The binder covers a mostly helical surface of cytidylate kinase from Thermoprotei, running from a hydrophobic patch to a cluster of arginines. It is an 84-residue minibinder that meets this surface mainly through helices 2 and 3 and the loop between them.

Target sequence: MAMRQFDINNRICFIFWEKIMKHIILIPGMLGAGCTKVAEILGKKLNLECINTEKIVKRIVTEGRLSYTELEAMTLSGEINLEEVIQSIVLDYLSEGNVIVEGRSAFLVLDRDVDLKIFLFADTEFRVNRIAERRGIALDEAREAVRESDEDRSGLVKRLYRKSWLDPTLYDMLINTANLKFEAVAEIIRTALENKYEKE

Starting binder: MRLRRKLSPEELLALARSRLSERFPSAARAFVNFLAVLVSFMDPDDPVRSIINILEAYVENAPNLGVDAEELREVVEEVEKYIN

Modelled complex:
């Protein structure tokens, strides 16, 4: 109906365009709840790119063409705003499509029109044990890391959206991962995506 | 190996600062400060792995950053020995 595109194999281009637009998933959550691992599993299932620290760093230094003095200026000002830079990079990835943004960075873009927003959580002891194992640190150190992360992420969401990070209206689903295999969590998300696009 | 146990992120940053300062006295502070700030902001599950990824990205972008890529790679490889 309103499909006036100059760029014409119109049925094939339209189908591919819609398919690309349907593959943006946000997996925010609590540190230690499995956001990274679930995103990796899901990305392999759906052939989606998982946005990680390496990709963000490469985009900052490569596309910015930054010298070390410019890099230093960026960090000394503090106010310029690594958050804004990272948000801009995440938005560029969303515009490319076929991505999963997970963990803390996903909270920066919760207000965007994407295919799914899935919050992962688990009880404190589950997350503390997982972080201690993954980082090879004592449980007391892991507990402090989890506590600080929860305060930081909940504060970020309150600042950006004036809501509790546990407010279910921010998400399409909230999944407790403590008693599910991460593979099962990824399959739940894949099924939700599949059913969103079925016309039946 | 001199450091046989797993390094904390703080210990790894200190090691990286020490080795970068030897070869790149003008750039080391900038590299380590950006590294620390970005890892803190990203809040990753495995911050040690994130530090290594950033160091490797510096090597890939060394000409833009204003340092010699071969020398930087040698420093990064030296730091990586302490991870494993």
């Amino acid at each position: 109906m309103a499909m006036r595109q100059f760029d014409i194999n119109n049925r094939i281009c339209f189908i591919f365009w819609e398919k690309i637009m349907k593959h943006i998933i946000l997996i925010p959550g609590m540190l230690g709840a499995g956001c990274t691992k679930v995103a990796e599993i899901l990305g392999k299932k759906l052939n989606l790119e998982c946005i990680n620290t390496e990709k963000i760093v490469k985009r900052i230094v490569t596309e910015g063409r930054l010298s070390y003095t410019e890099l230093e200026a960026m960090t000394l000002s503090g106010e310029i705003n690594l958050e804004e830079v990272i948000q801009s990079i995440v938005l560029d990835y969303l515009s490319e499509g076929n991505v999963i943004v997970e963990g803390r960075s996903a909270f920066l873009v919760l207000d965007r029109d994407v295919d799914l927003k899935i919050f992962l959580f688990a009880d404190t002891e589950f997350r503390v044990n997982r972080i201690a194992e993954r980082r090879g640190i004592a449980l007391d150190e892991a507990r402090e890391a989890v506590r600080e992360s929860d305060e930081d992420r909940s504060g970020l969401v309150k600042r950006l959206y004036r809501k509790s990070w546990l407010d279910p209206t921010l998400y399409d689903m909230l999944i407790n991962t403590a008693n599910l295999k991460f593979e099962a969590v990824a399959e739940i998300i894949r099924t939700a995506l599949e059913n969103k696009y079925e016309k039946e | 190996m001199r450091l046989r146990r797993k390094l904390s992120p703080e210990e790894l940053l200190a090691l990286a600062r020490s080795r970068l300062s030897e070869r790149f006295p003008s750039a080391a502070r900038a590299f380590v400060n950006f590294l620390a700030v970005l890892v803190s902001f990203m809040d990753p599950d495995d911050p040690v792995r994130s530090i290594i990824n950033i160091l490797e990205a510096y090597v890939e972008n060394a000409p833009n950053l204003g340092v010699d890529a071969e020398e930087l790679r040698e420093v990064v490889e030296e730091v990586e020995k302490y991870i494993n």

All structures and binding outcomes here are computed, not measured. Each variant is built on the best design so far, called the reference, and compared with it.

## Variant 1

The replacements are F to E at position 34 and N to L at position 64. In helix 2, F34 rests against target I60, L71, M74 and T75; in helix 3, N64 touches target R65. The pair makes for a far worse predicted binder. No reliable pose emerges, but burying a charge in the hydrophobic patch is a plausible cause.

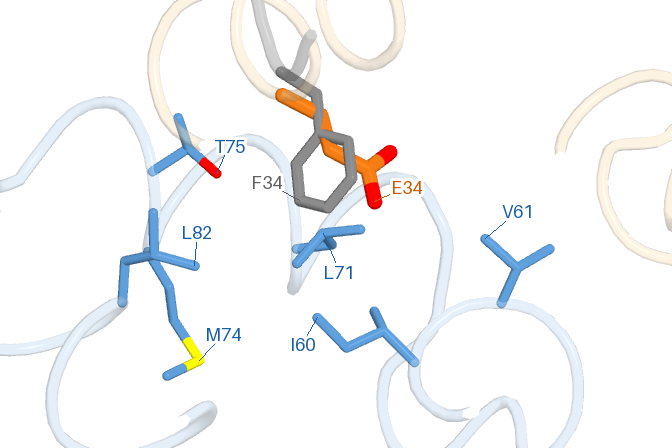
F to E at position 34 near target I60, L71 and M74, with the old side chain gray, the new one orange and target residues blue. Here and below, any dashes link polar atoms that lie close in one sampled model; the text follows the consensus of the predictions, so the two can differ.

## Variant 2

F to H at position 41 comes with E to D at position 60. F41, in helix 2, contacts target E83, I86, R104 and L108, while E60, in helix 3, has no steady partner. Compared with the reference, the pair is predicted to roughly preserve affinity. H41 loses target L108 but gains L82 and a backbone hydrogen bond with R104, perhaps an even trade.

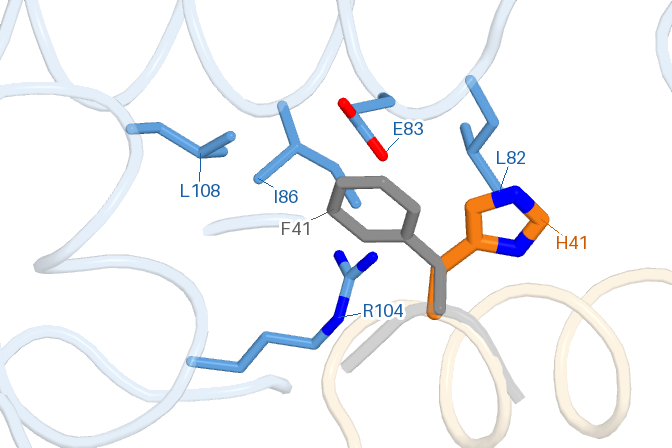
F to H at position 41 near target L82, I86 and R104.

## Variant 3

M to L at position 42 accompanies D to S at position 45. M42 touches target T53 and I56; D45, in the loop, forms a salt bridge with target R130. Introducing both lowers predicted affinity. L42 keeps its predecessor's contacts, whereas neutral S45 loses the bridge, the likelier cost.

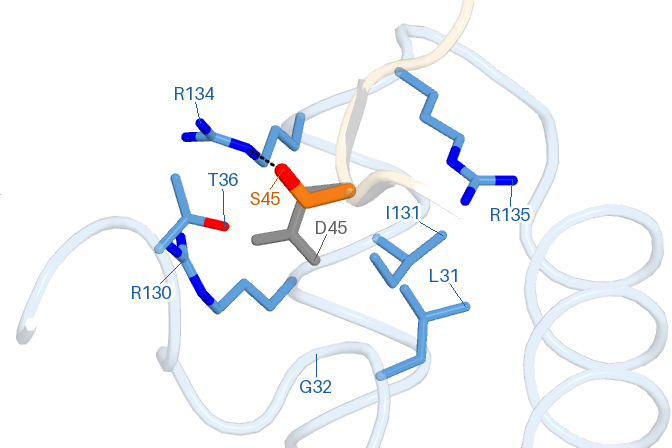
D to S at position 45 near target R130, R134 and R135.

## Variant 4

This variant has F to W at position 34, on the hydrophobic patch, and D to W at position 43, where the aspartate bonds to target S149 and R153. The modelled binder is far worse. The pose shifts, W34 keeps only target L71 of its old partners, and W43 finds no steady contact. Added bulk and lost charge may both matter.

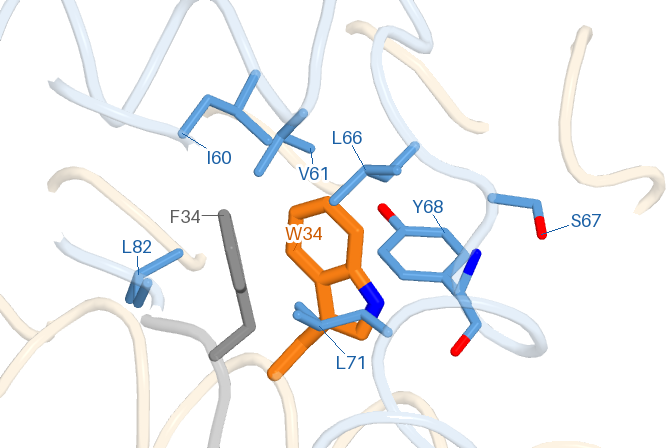
F to W at position 34 near target V61, Y68 and L71.

## Variant 5

M to Y at position 42 joins L to Y at position 65. M42 lies against target T53 and I56; L65, in helix 3, touches target L71 and shares a backbone hydrogen bond with Y68. The pair is predicted to reduce affinity. Both tyrosines find contacts, but the binder moves and that bond disappears, suggesting that the rings fit the original pose poorly.

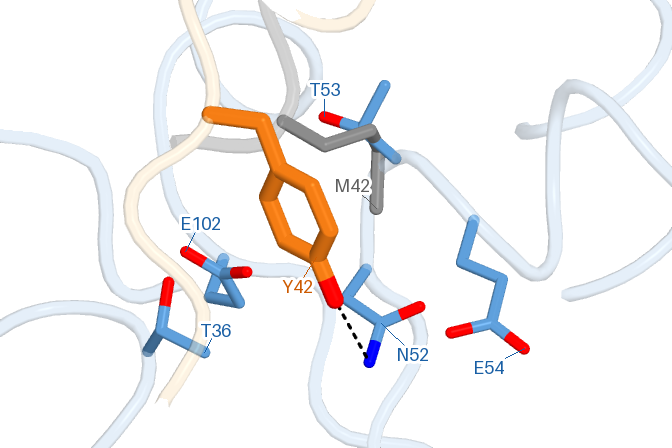
M to Y at position 42 near target N52, T53 and E54, with the old binder laid onto the new pose.

## Variant 6

F to S at position 31 and L to I at position 65 replace two residues touching target Y68 and L71. Introducing them decreases computed affinity. S31 only grazes target Y68, and I65 touches it without the backbone bond. Thinner coverage of this patch probably contributes.

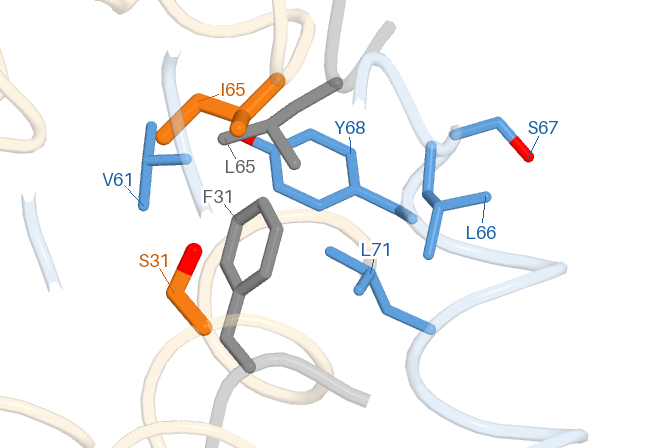
L to I at position 65 and F to S at position 31 near target Y68 and L71.

## Variant 7

A to Y at position 27 comes with D to L at position 45. A27 touches target Y68, and D45 pairs with target R130. The result is a worse predicted binder. Y27 retains its contact, but L45 cannot form the salt bridge, again pointing to the missing charge.

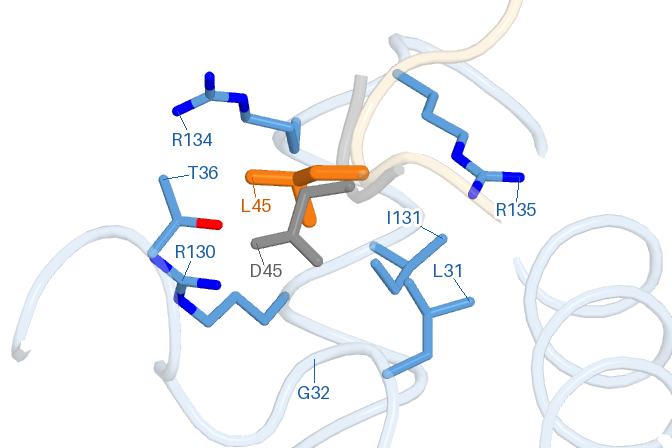
D to L at position 45 near target R130, R134 and R135.

## Variant 8

F to Y at position 31 accompanies L to I at position 65, both at sites contacting target Y68 and L71. Affinity is expected to fall below that of the reference. Y31 holds only target Y68, and I65 has no steady partner. Keeping a ring at position 31 apparently does not suffice in this pairing.

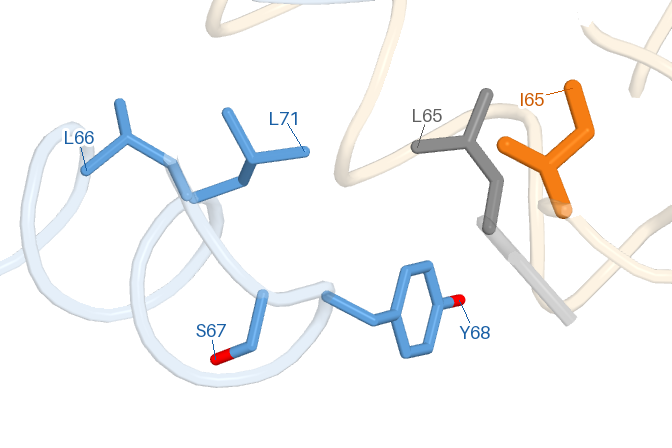
L to I at position 65 near target Y68 and L71.

## Variant 9

F to W at position 41 joins E to D at position 60. F41 sits among target E83, I86, R104 and L108; binder E60 lacks a steady contact. Introducing both increases predicted affinity, and this variant becomes the reference.

W41 keeps those partners and adds target L82 and a backbone hydrogen bond with R104, while D60 merely brushes target T62. Variant 2 also carries D60, so the advantage over it belongs to tryptophan, whose larger ring probably fills the site better.

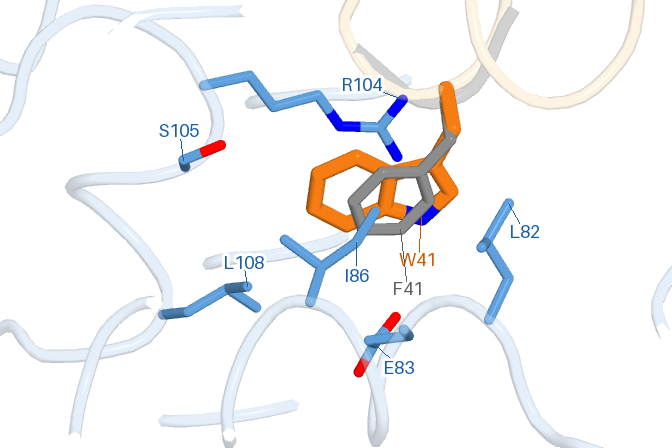
F to W at position 41 near target L82, I86, R104 and L108.

## Variant 10

The replacements are V to N at position 37 and S to Y at position 50. V37 now touches target T75, and S50 grazes target T53. They make for an essentially unchanged binder in the prediction. Y50 settles against target T53 while N37 makes only faint contact, so the effects may cancel.

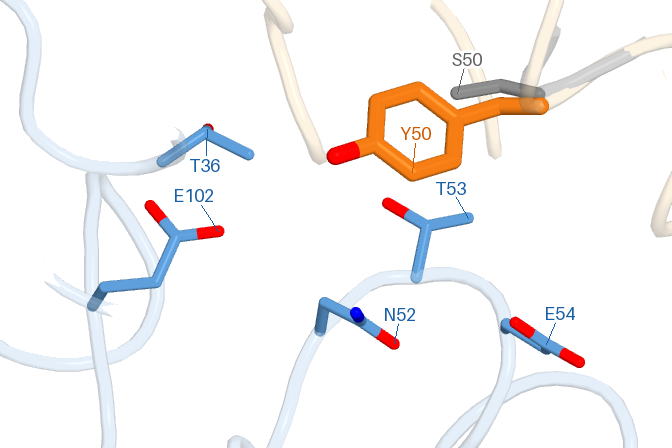
S to Y at position 50 near target T53 and E54.

## Variant 11

D to I at position 45 comes with P to W at position 47. D45 bonds to target G32, R130 and R135; P47, in helix 3, leans on target R135. The pair is predicted to reduce affinity sharply. With no dependable pose, lost charge pairing and a distorted loop remain only possible explanations.

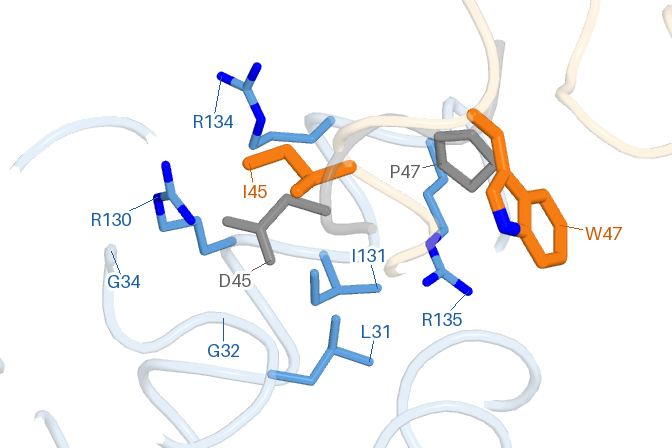
D to I at position 45 and P to W at position 47 near target R130 and R135, with the variant laid onto the earlier design's pose.

## Variant 12

L to D at position 7 accompanies D to E at position 43. L7 skims target R135, while D43 forms salt bridges with target R135 and R153. Introducing both leaves computed affinity about the same. D7 has no steady partner, and E43 bridges target R104 and R153, suggesting that either acid suits this cluster.

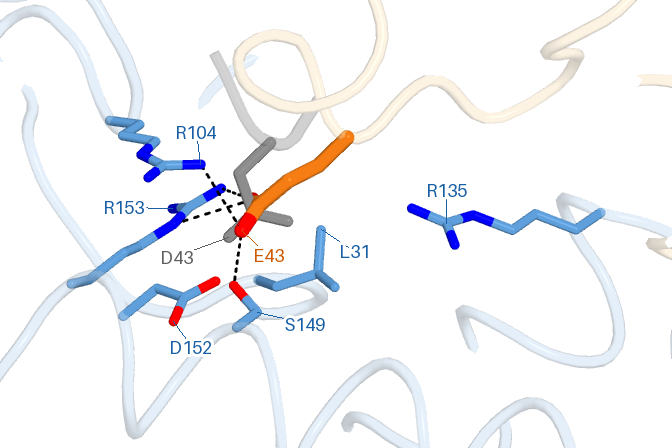
D to E at position 43 near target R104, S149 and R153.

## Variant 13

F to Y at position 34 joins N to A at position 53. F34 contacts target I60, L71, M74 and T75; N53, in helix 3, touches target E54. Together they make for a far better predicted binder, which becomes the reference.

Y34 retains only target L71, A53 lies against target E54 and K58, and binder R49 gains a salt bridge with target E40. Small, helix-favoring alanine may help seat helix 3, but the contacts do not readily explain so large a gain, and neither replacement is tested alone.

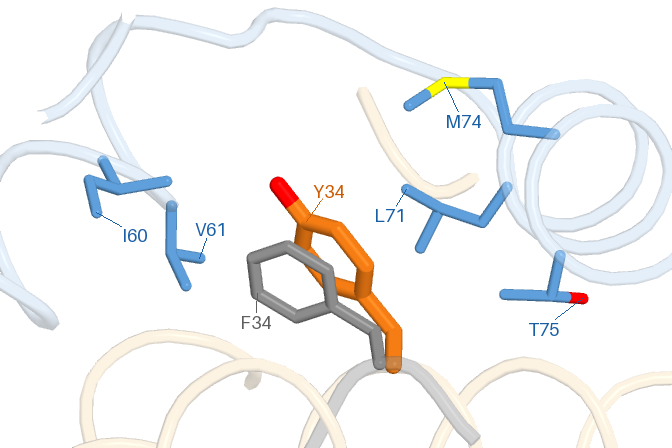
F to Y at position 34 near target I60, L71 and M74.

## Variant 14

This variant has K to Y at position 6 and W to K at position 41. K6 hydrogen-bonds to the backbone of target R134, and W41 occupies the site around target I86 and R104. Affinity is predicted to drop steeply. Y6 loses its hold, and K41 touches only target L82. A flexible cation is probably a poor substitute for a broad ring beside an arginine.

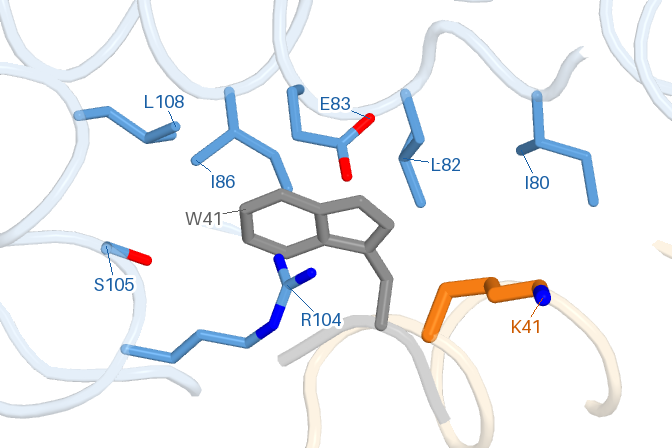
W to K at position 41 near target L82, I86 and R104.

## Variant 15

I to V at position 54 comes with L to F at position 65. I54 touches target V57, and L65 makes the backbone bond with target Y68. Introducing both greatly decreases modelled affinity. V54 keeps its contact; F65 reaches target V61, Y68 and L71 but loses the bond, which extra packing seemingly cannot replace.

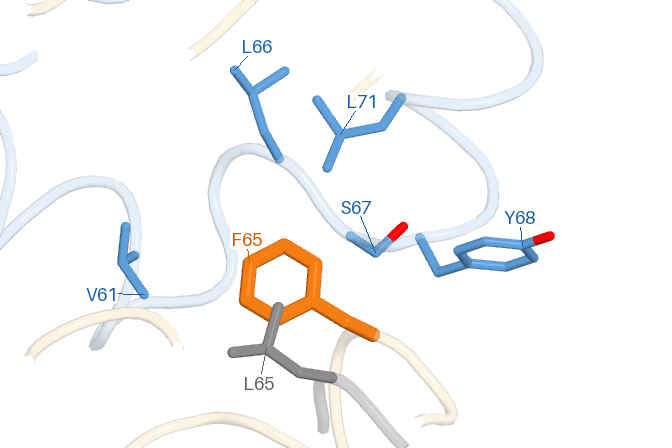
L to F at position 65 near target V61, Y68 and L71.

## Variant 16

R to G at position 49 accompanies V to I at position 67. R49 forms salt bridges with target E40 and E54, while V67 brushes target Y68. The predicted binder is far worse. I67 has no steady contact, and G49 loses both bridges. That loss is a likely cause, and glycine may also loosen helix 3.

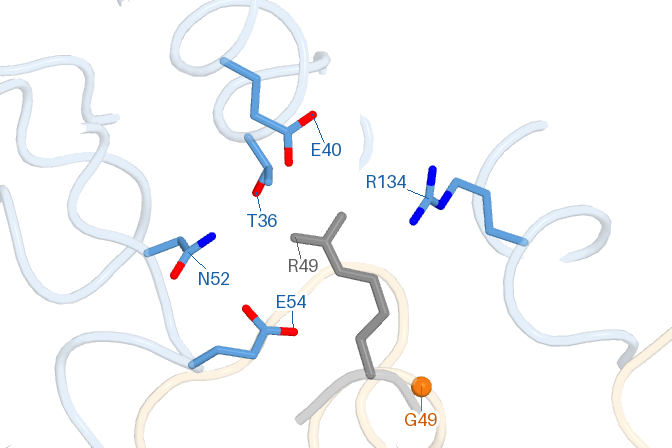
R to G at position 49 near target E40 and E54.

## Variant 17

P to D at position 9 joins V to A at position 37. P9, in helix 1, lightly touches target R135 and I137; V37 rests on target L82. The pair is predicted to reduce affinity greatly. The pose shifts, D9 lacks a steady partner, and A37 scarcely reaches target L82. Since weak contact at position 37 is tolerated in variant 10, lost packing may be only part of the cause.

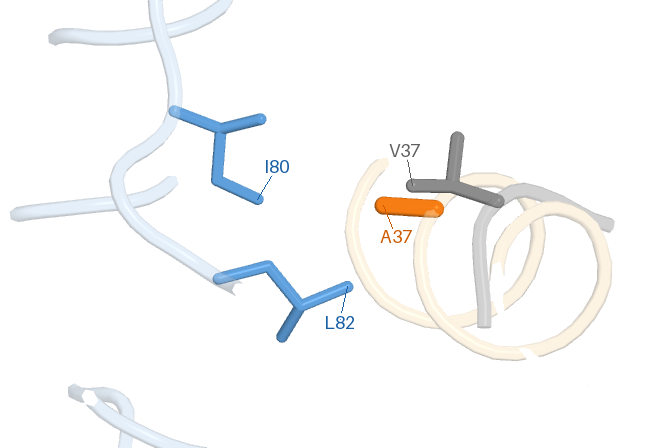
V to A at position 37 near target I80 and L82.

## What the predictions favor

The best design overall is variant 13. It carries F to Y at position 34, F to W at position 41, N to A at position 53 and E to D at position 60. Its interface is confidently modelled, and it is predicted to bind far better than the start.

Final binder: MRLRRKLSPEELLALARSRLSERFPSAARAFVNYLAVLVSWMDPDDPVRSIIAILEAYVDNAPNLGVDAEELREVVEEVEKYIN

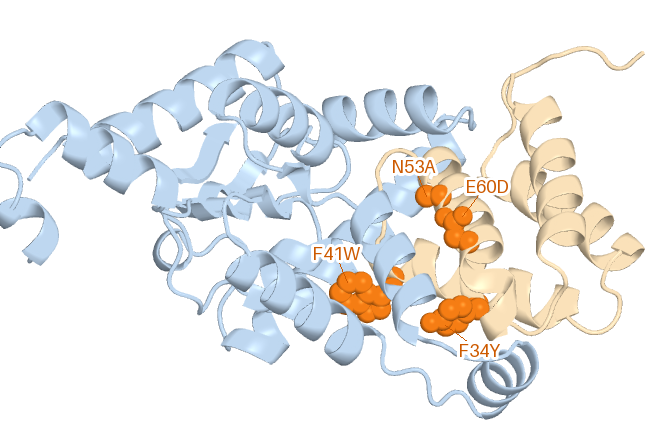
The final complex, with the target pale blue, the binder pale orange and side chains that differ from the start as orange spheres.

Because replacements come in pairs, most single-position preferences are inferences. On binder helix 2, the predictions favor tryptophan at 41 against target L82, I86, R104 and L108. They also favor phenylalanine at 31 and tyrosine at 34 over target Y68 and L71, the tyrosine together with alanine at binder position 53.

In the binder's loop, they favor an acid at 43 and aspartate at 45, facing the target's arginines. On helix 3, they favor arginine at 49 for target E40 and E54, and leucine at 65, the only residue tried there that holds the backbone bond with target Y68.

The predictions disfavor designs that strip these charges, put glutamate or tryptophan at 34, put lysine at 41, or replace the leucine at 65 with isoleucine or an aromatic ring.